A tryptophan, with its broad indole ring, lies at the centre of a helical site on the UPF0147 protein QT00_C0002G0402, the target of this nanobody.

Target sequence: MCMQLVNNMEMDEINRLLDEINEDRTVPRNIRNLVQEAKNNLNGKQELPVRINSAISILDEVSNDSNIPIYSRTQIWNIVSMLEVMNERAKV

Starting nanobody: QVQLVESGGGLVQAGGSLRLSCAASGSIFSDSLGGWYRQAPGKQRELVATILVGGILLYADSVKGRFTISRDNAKNTVYLQMNSLKPEDTAVYYCRHDGIEGDEAYRYWGQGTQVTVSS

Predicted starting complex, target first:
């Protein structure tokens, strides 16, 4: 399995997890808007390291917000960790 | 309050092994994320290995197959078994722990332990 295909599978899973947060009615709207912004940056047109770092920056800030439900916070922690692994691969 | 204490670092020859320990003082809950980062001089801190919330293990590609992360919840300790060490693994290794205590989230970093791999 080539490196590009493996990265796409991981990105698809990350996008699915972000969508779960965005679809969760218990998550405040301002938080869902930030998560959507992170998703937009992650899937944008810039170089992959820039996209990953931008998304990590937003999601890390969201994970520290006192208004996010605990279960969504832990999902964001997992997403950030997955992005950090992808970021090491994208060190160019 | 949670305090993280790393131990097990040191000087080792290439090809050797070290086991890092990160003991947490205080309560650790099952819905926590714990892991190891490293920082070499002049470089950014990078993820080495982590136990995701839910128990899935995640490794940086550079250490996969050589390093093993594990956790002993009874001892509030996360371990990093480092085998087949290379000079490129030389860095300060930091333990990180994110968790929930009551309704409050927390994030703690250890002070770091030096790992030096000589050729």
């Amino acid at each position: 399995m080539c490196m590009q295909l493996v990265n796409n599978m991981e990105m698809d899973e990350i996008n699915r997890l972000l969508d779960e947060i965005n679809e969760d009615r218990t998550v405040p709207r301002n938080i869902r808007n930030l998560v959507q912004e992170a998703k937009n940056n992650l899937n944008g047109k810039q170089e992959l390291p820039v996209r990953i770092n931008s998304a990590i920056s937003i999601l890390d800030e969201v994970s520290n917000d006192s208004n996010i439900p605990i279960y969504s916070r832990t999902q964001i922690w997992n997403i950030v960790s997955m992005l950090e692994v992808m970021n090491e691969r994208a060190k160019v | 309050q949670v305090q993280l204490v790393e131990s097990g670092g040191g000087l080792v020859q290439a090809g050797g092994s070290l086991r890092l320990s990160c003991a947490a003082s205080g309560s650790i809950f099952s819905d926590s994320l714990g892991g190891w980062y490293r920082q070499a001089p002049g470089k950014q801190r990078e993820l080495v290995a982590t136990i995701l919330v839910g128990g899935i293990l995640l490794y940086a590609d550079s250490v996969k197959g050589r390093f093993t992360i594990s956790r002993d919840n009874a001892k509030n300790t996360v371990y990093l078994q480092m085998n087949s060490l290379k000079p490129e693994d030389t860095a300060v290794y930091y333990c990180r722990h994110d968790g929930i205590e009551g309704d409050e989230a927390y994030r703690y970093w250890g002070q770091g332990t030096q790992v030096t791999v000589s050729s």

Every structure and change in binding described here is predicted rather than measured. Numbering is sequential along each chain and follows no antibody scheme.

At the start, binder Leu33 in CDR1 and Asp98 and Ile100 in CDR3 surround that tryptophan, target Trp77. CDR2 and the framework cover the following helical turns. All substitutions are in the binder.

## Step 1: positions 98 and 105

CDR3 receives asparagine in place of Asp98, which rests on target Trp77, and isoleucine in place of Ala105, which meets target Arg73. The computed result is tighter binding, and both are carried forward. Each keeps its partner, while binder Arg107 gains hydrogen bonds to target Ser63 and Asn64. A neutral amide may suit the indole better than a carboxylate, though neither substitution is tested alone.

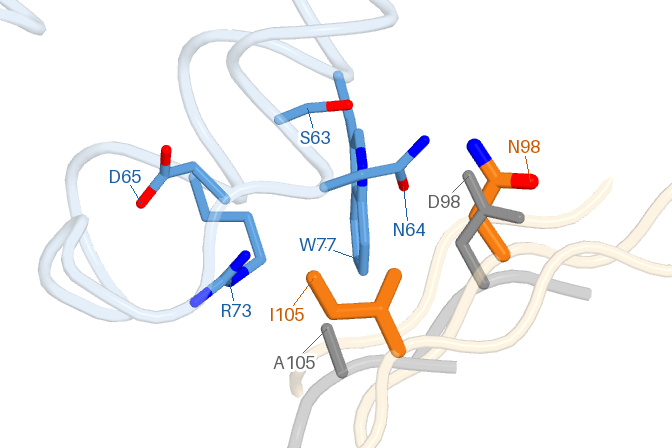
Asn98 and Ile105 near target Arg73 and Trp77, with old side chains gray, new ones orange and target residues blue. These views use one predicted model apiece and draw its polar contacts as dashes; a bond that most other predictions lack is treated as absent in the text.

## Step 2: positions 31 and 105

Leucine in place of Asp31, which grazes target Ile70, Thr74 and Trp77, accompanies alanine in place of Ile105, which contacts target Arg73. According to the prediction, the binder holds the target less well, so the running best stands. Ala105 touches target Arg73 and Trp77, but binder Arg107 loses its hydrogen bond to target Ser63, which may contribute.

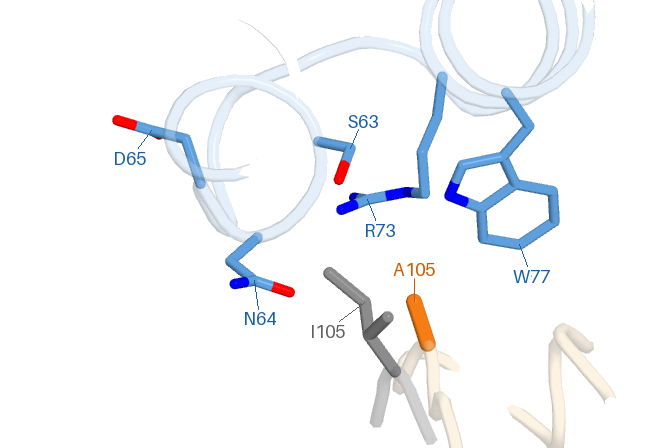
Alanine in place of Ile105, near target Arg73 and Trp77.

## Step 3: positions 32, 96 and 105

This step puts proline in place of Ser32, which lacks a steady contact, tyrosine in place of Arg96, which brushes target Glu84, and threonine in place of Ile105, against target Arg73. The predicted effect is strongly detrimental, and none is kept. No reliable pose emerges, so contacts cannot explain the loss.

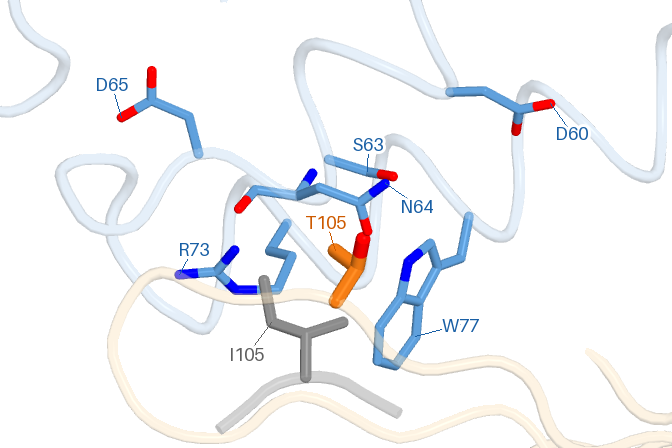
Threonine in place of Ile105, overlaid on the earlier pose near target Arg73 and Trp77.

## Step 4: positions 31, 56 and 58

Asparagine goes in place of both Asp31, at the interface rim, and Ile56, outside it, with phenylalanine in place of Leu58, which lies against target Ser81, Met82 and Val85. The set appears very detrimental to modelled binding and is dropped. The pose is uncertain, but the ring may fit poorly where leucine sits.

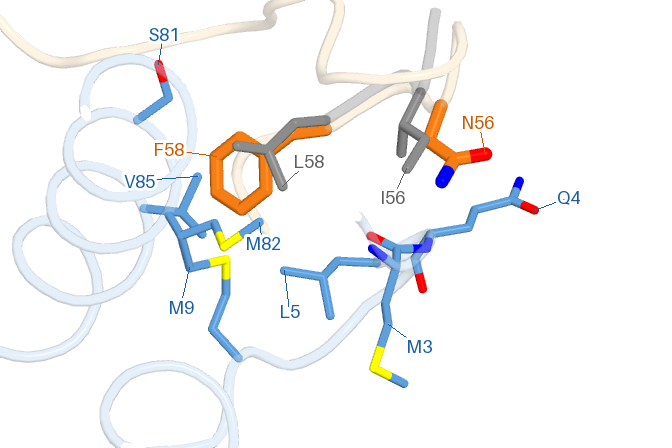
Phe58 and Asn56, overlaid on the earlier pose near target Ser81, Met82 and Val85.

## Step 5: positions 30, 31 and 56

Aspartate goes in place of Ser30, leucine in place of Asp31 and threonine in place of Ile56. Of these, only Asp31 reaches the target, lightly. Swap in all three and the nanobody ends up a stronger predicted binder, the new running best. Leu31 still only grazes target Ile70, Thr74 and Trp77, while framework Leu47 gains contact with target Ser81. Leucine may suit this largely nonpolar rim, but its presence in step 2 cautions against crediting it alone.

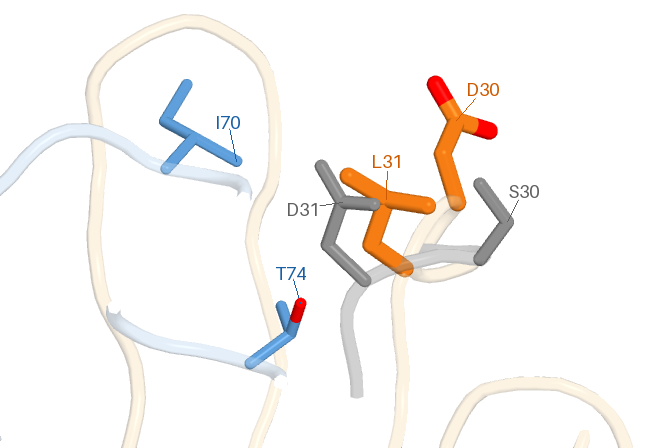
The substituted Asp30 and Leu31, shown with target Ile70 and Thr74.

## Step 6: positions 53, 96 and 107

Leucine in place of Val53 comes with valine in place of Arg96 and lysine in place of Arg107. Val53 contacts target Thr74 and Asn78, Arg96 has no steady partner, and Arg107 bonds to target Asp60, Ser63 and Asn64. Once these are introduced, predicted binding becomes far weaker, and all are discarded. No pose is dependable, though lysine plausibly cannot reproduce arginine's spread of hydrogen bonds.

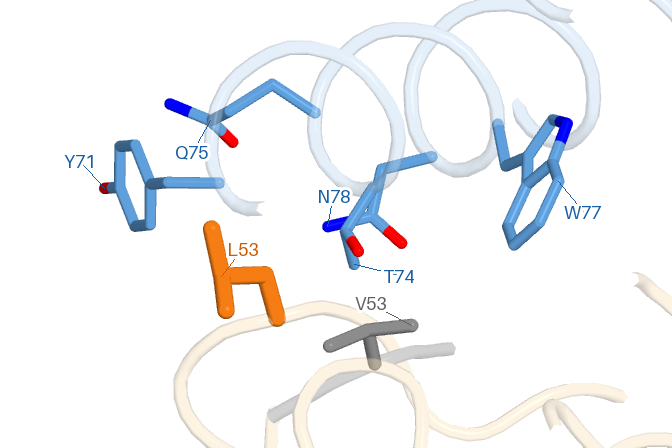
Leucine in place of Val53, near target Thr74 and Asn78.

## Step 7: positions 53, 59 and 102

Tyrosine goes in place of Val53, beside target Thr74, leucine in place of Tyr59, which skims target Val85, and valine in place of Gly102, which skims target Ile70. Computed binding is much weaker, leaving the running best unchanged. Tyr53 keeps the backbone hydrogen bond to target Asn78 and adds packing against target Tyr71, while Val102 has no steady contact. These contacts do not explain so large a loss.

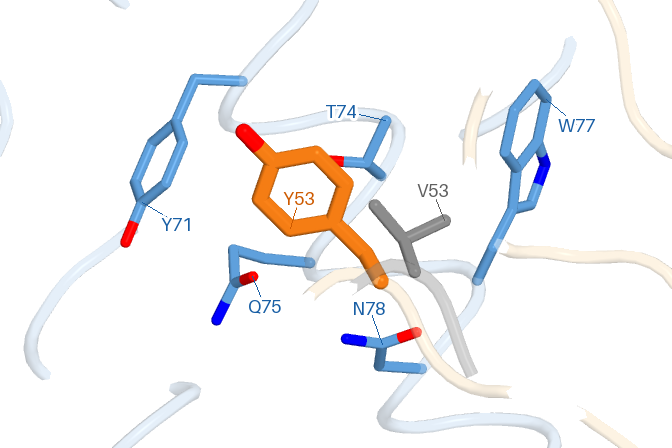
Tyrosine in place of Val53, near target Tyr71, Thr74 and Asn78.

## Step 8: positions 33 and 107

Isoleucine in place of Leu33, on target Trp77, is paired with tyrosine in place of Arg107, the salt-bridge partner of target Asp60. By prediction, the pair makes the binder far worse at holding the target, and it is dropped. The binder cannot be placed reliably, but losing the charge pair is a plausible cost.

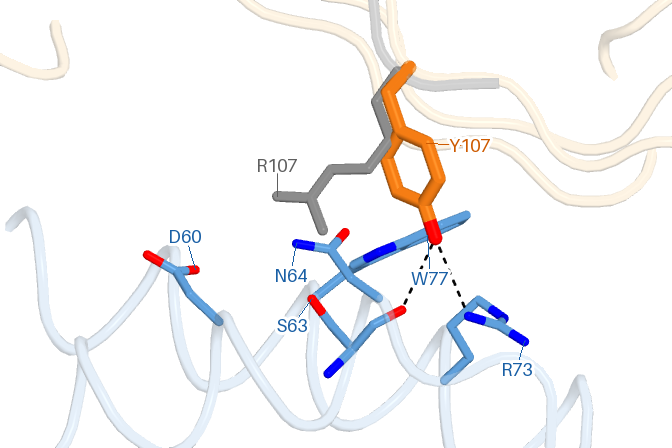
Tyrosine in place of Arg107, near target Asp60, Ser63 and Asn64.

## Step 9: positions 52 and 100

CDR2 takes tyrosine in place of Leu52, which leans on target Asn78, and CDR3 takes valine in place of Ile100, which spans target Ile70 and Trp77. The expected effect on binding is severely detrimental, so neither stays. Without a trustworthy pose, crowding by tyrosine and reduced coverage by valine remain conjectures.

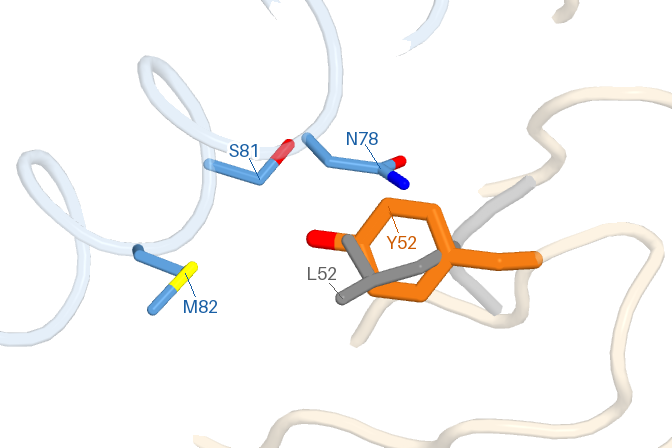
Tyrosine in place of Leu52, overlaid on the earlier pose near target Asn78, Ser81 and Met82.

## Step 10: positions 33, 98 and 102

Phenylalanine in place of Leu33 and serine in place of Asn98 alter two neighbours of target Trp77, alongside lysine in place of Gly102, near target Ile70. The combination appears highly detrimental to computed binding and is set aside. Phe33 and Ser98 still meet the indole, and Lys102 finds no steady partner. The shape of the fit may matter more than contact alone.

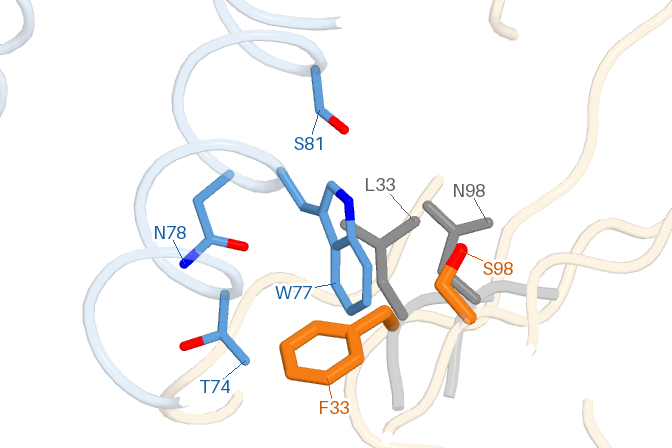
The substituted Phe33 and Ser98 around target Trp77.

## Step 11: positions 34 and 105

Leucine goes in place of Gly34, which has no steady target contact, and alanine in place of Ile105, now against target Arg73 and Trp77. With both swapped in, the nanobody ends up a stronger binder in the model and becomes the running best. Ala105 keeps both contacts and Leu34 makes none. Since alanine also features in the loss at step 2, leucine may be helping by supporting the loops from within, though it is not isolated.

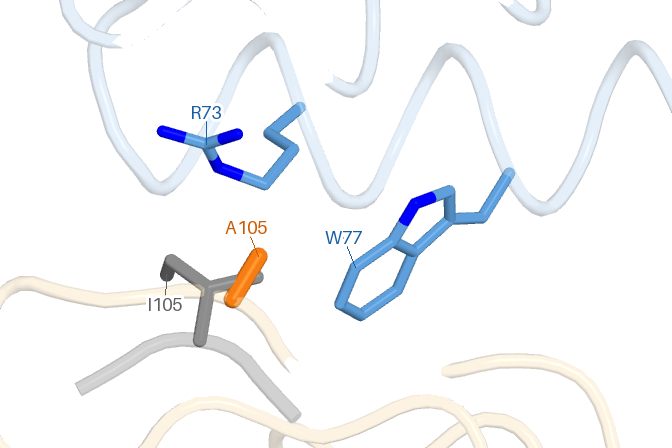
Alanine in place of Ile105, beside target Arg73 and Trp77.

## Step 12: positions 99 and 103

CDR3 receives valine in place of Gly99, which brushes target Trp77, and glycine in place of Asp103, which lacks a partner. Once they are introduced, predicted binding is neither tighter nor weaker, and the running best stands. Val99 and Gly103 only graze target Trp77 and Ile70 respectively, probably too lightly to matter.

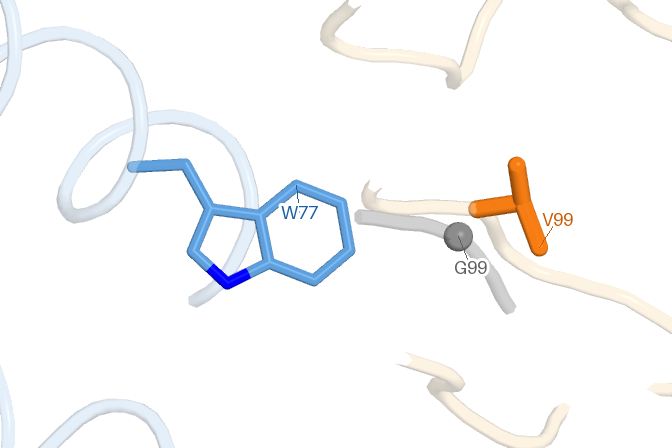
Valine in place of Gly99, near target Trp77.

## Step 13: positions 33 and 107

Tyrosine in place of Leu33, against target Trp77, comes with glutamine in place of Arg107, paired with target Asp60. The computation gives far weaker binding, and both are discarded. No reliable pose results. As in step 8, the likely costs are an altered fit at the indole and a missing positive charge, which cannot be separated.

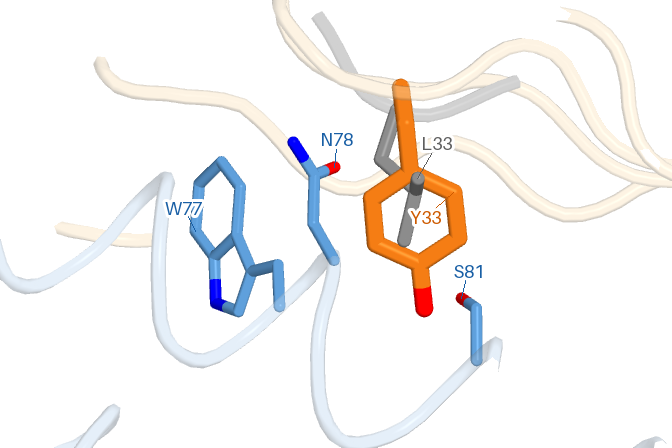
Tyrosine in place of Leu33, overlaid on the earlier pose near target Trp77, Asn78 and Ser81.

## Step 14: positions 99 and 100

Asparagine goes in place of Gly99, at the edge of target Trp77, and leucine in place of Ile100, on target Ile70 and Trp77. According to the prediction, the binder holds the target far less well, so neither is kept. Asn99 remains marginal, while Leu100 keeps the indole but trades target Ile70 for Thr74. Isoleucine's branching may be what covers both hydrophobic partners.

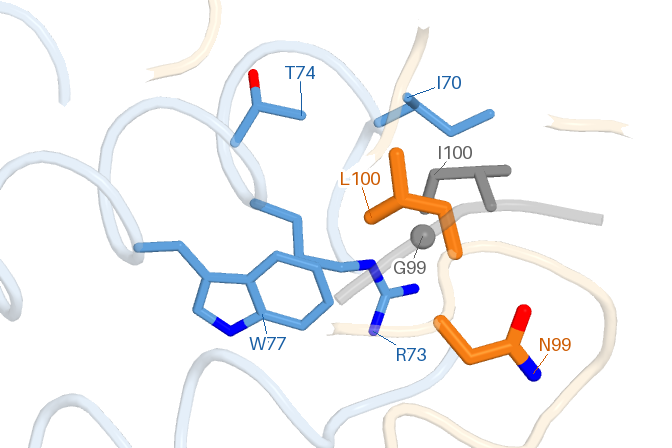
The substituted Asn99 and Leu100, near target Ile70, Thr74 and Trp77.

## Step 15: positions 99 and 104

Tyrosine in place of Gly99, which skims target Trp77, accompanies arginine in place of Glu104, which has no steady contact. The modelled effect is neutral, and the running best is retained. Tyr99 scarcely reaches the indole and Arg104 stays unpaired, which probably explains why added bulk and reversed charge are tolerated.

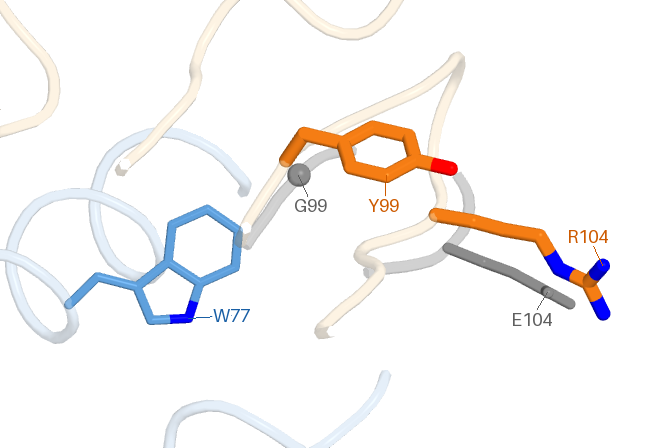
The substituted Tyr99 and Arg104, shown with target Trp77.

## Step 16: positions 31 and 59

Phenylalanine goes in place of Leu31, which grazes target Ile70, Thr74 and Trp77, and tryptophan in place of Tyr59, near target Val85. The pair appears detrimental to predicted binding and is dropped. Neither ring packs firmly, and Phe31 loses touch with target Ile70. Binder Glu46 gains a salt bridge to target Lys91, so the contacts give no clear explanation.

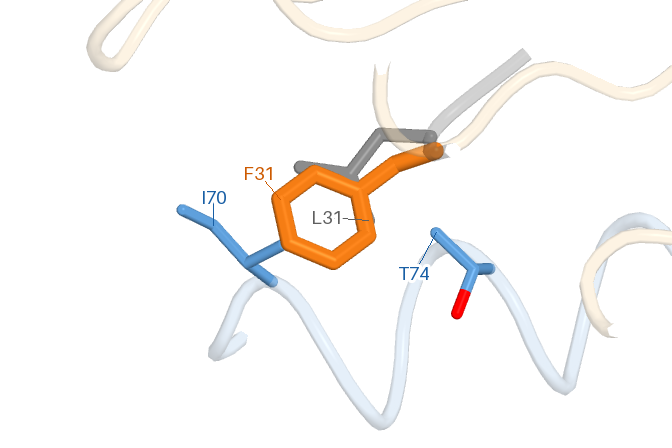
Phenylalanine in place of Leu31, near target Ile70 and Thr74.

## Step 17: positions 33 and 52

Isoleucine goes in place of both Leu33, on target Trp77, and Leu52, on target Asn78. Swap in these isomers and the nanobody ends up a much weaker predicted binder, so the leucines stay. Both contacts persist, suggesting that branching nearer the backbone disturbs the fit at one or both positions.

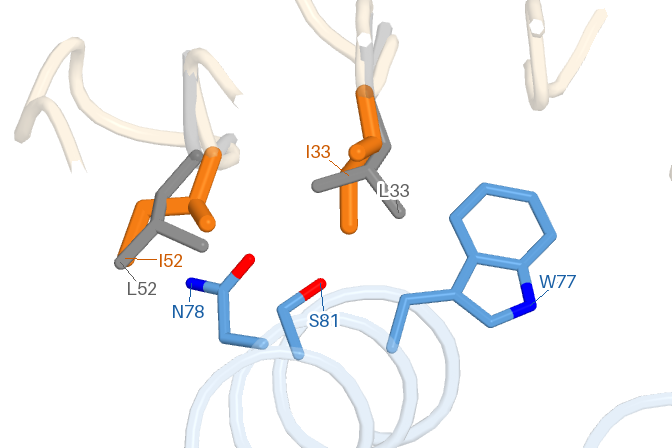
The substituted Ile33 and Ile52, near target Trp77, Asn78 and Ser81.

## The resulting design and its site

The overall best comes from step 11 and is predicted to bind far better than the start, with a confidently modelled interface. It carries Asp30, Leu31, Leu34, Thr56 and Asn98, with position 105 back at alanine.

Final sequence: QVQLVESGGGLVQAGGSLRLSCAASGSIFDLSLLGWYRQAPGKQRELVATILVGGTLLYADSVKGRFTISRDNAKNTVYLQMNSLKPEDTAVYYCRHNGIEGDEAYRYWGQGTQVTVSS

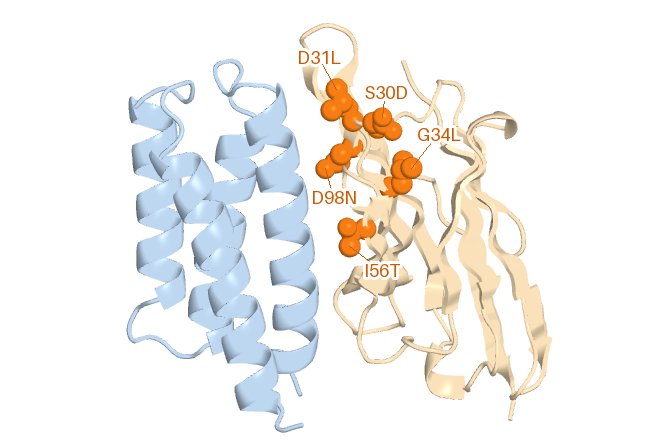
The final complex, with the target pale blue, the binder pale orange and side chains that differ from the start as orange spheres.

The predictions favor enclosing target Trp77 with uncharged side chains of modest size: binder Leu33, Asn98, Ile100 and Ala105. In CDR2 they favor the aliphatic Leu52, Val53 and Leu58 along the helix from target Thr74 to Val85. Polar contacts flank this core, pairing binder Arg107 with target Asp60, and framework Tyr37, Ser62 and Asp61 with target Glu84, Glu88 and Arg89 respectively.

Binder positions 99, 103 and 104 tolerate the changes tried. Because substitutions always come in groups, individual blame is uncertain, but the predictions argue against aromatic rings at binder positions 33, 52, 53 and 58, exchanges of leucine and isoleucine at 33, 52 and 100, and any of the tested replacements for Arg107.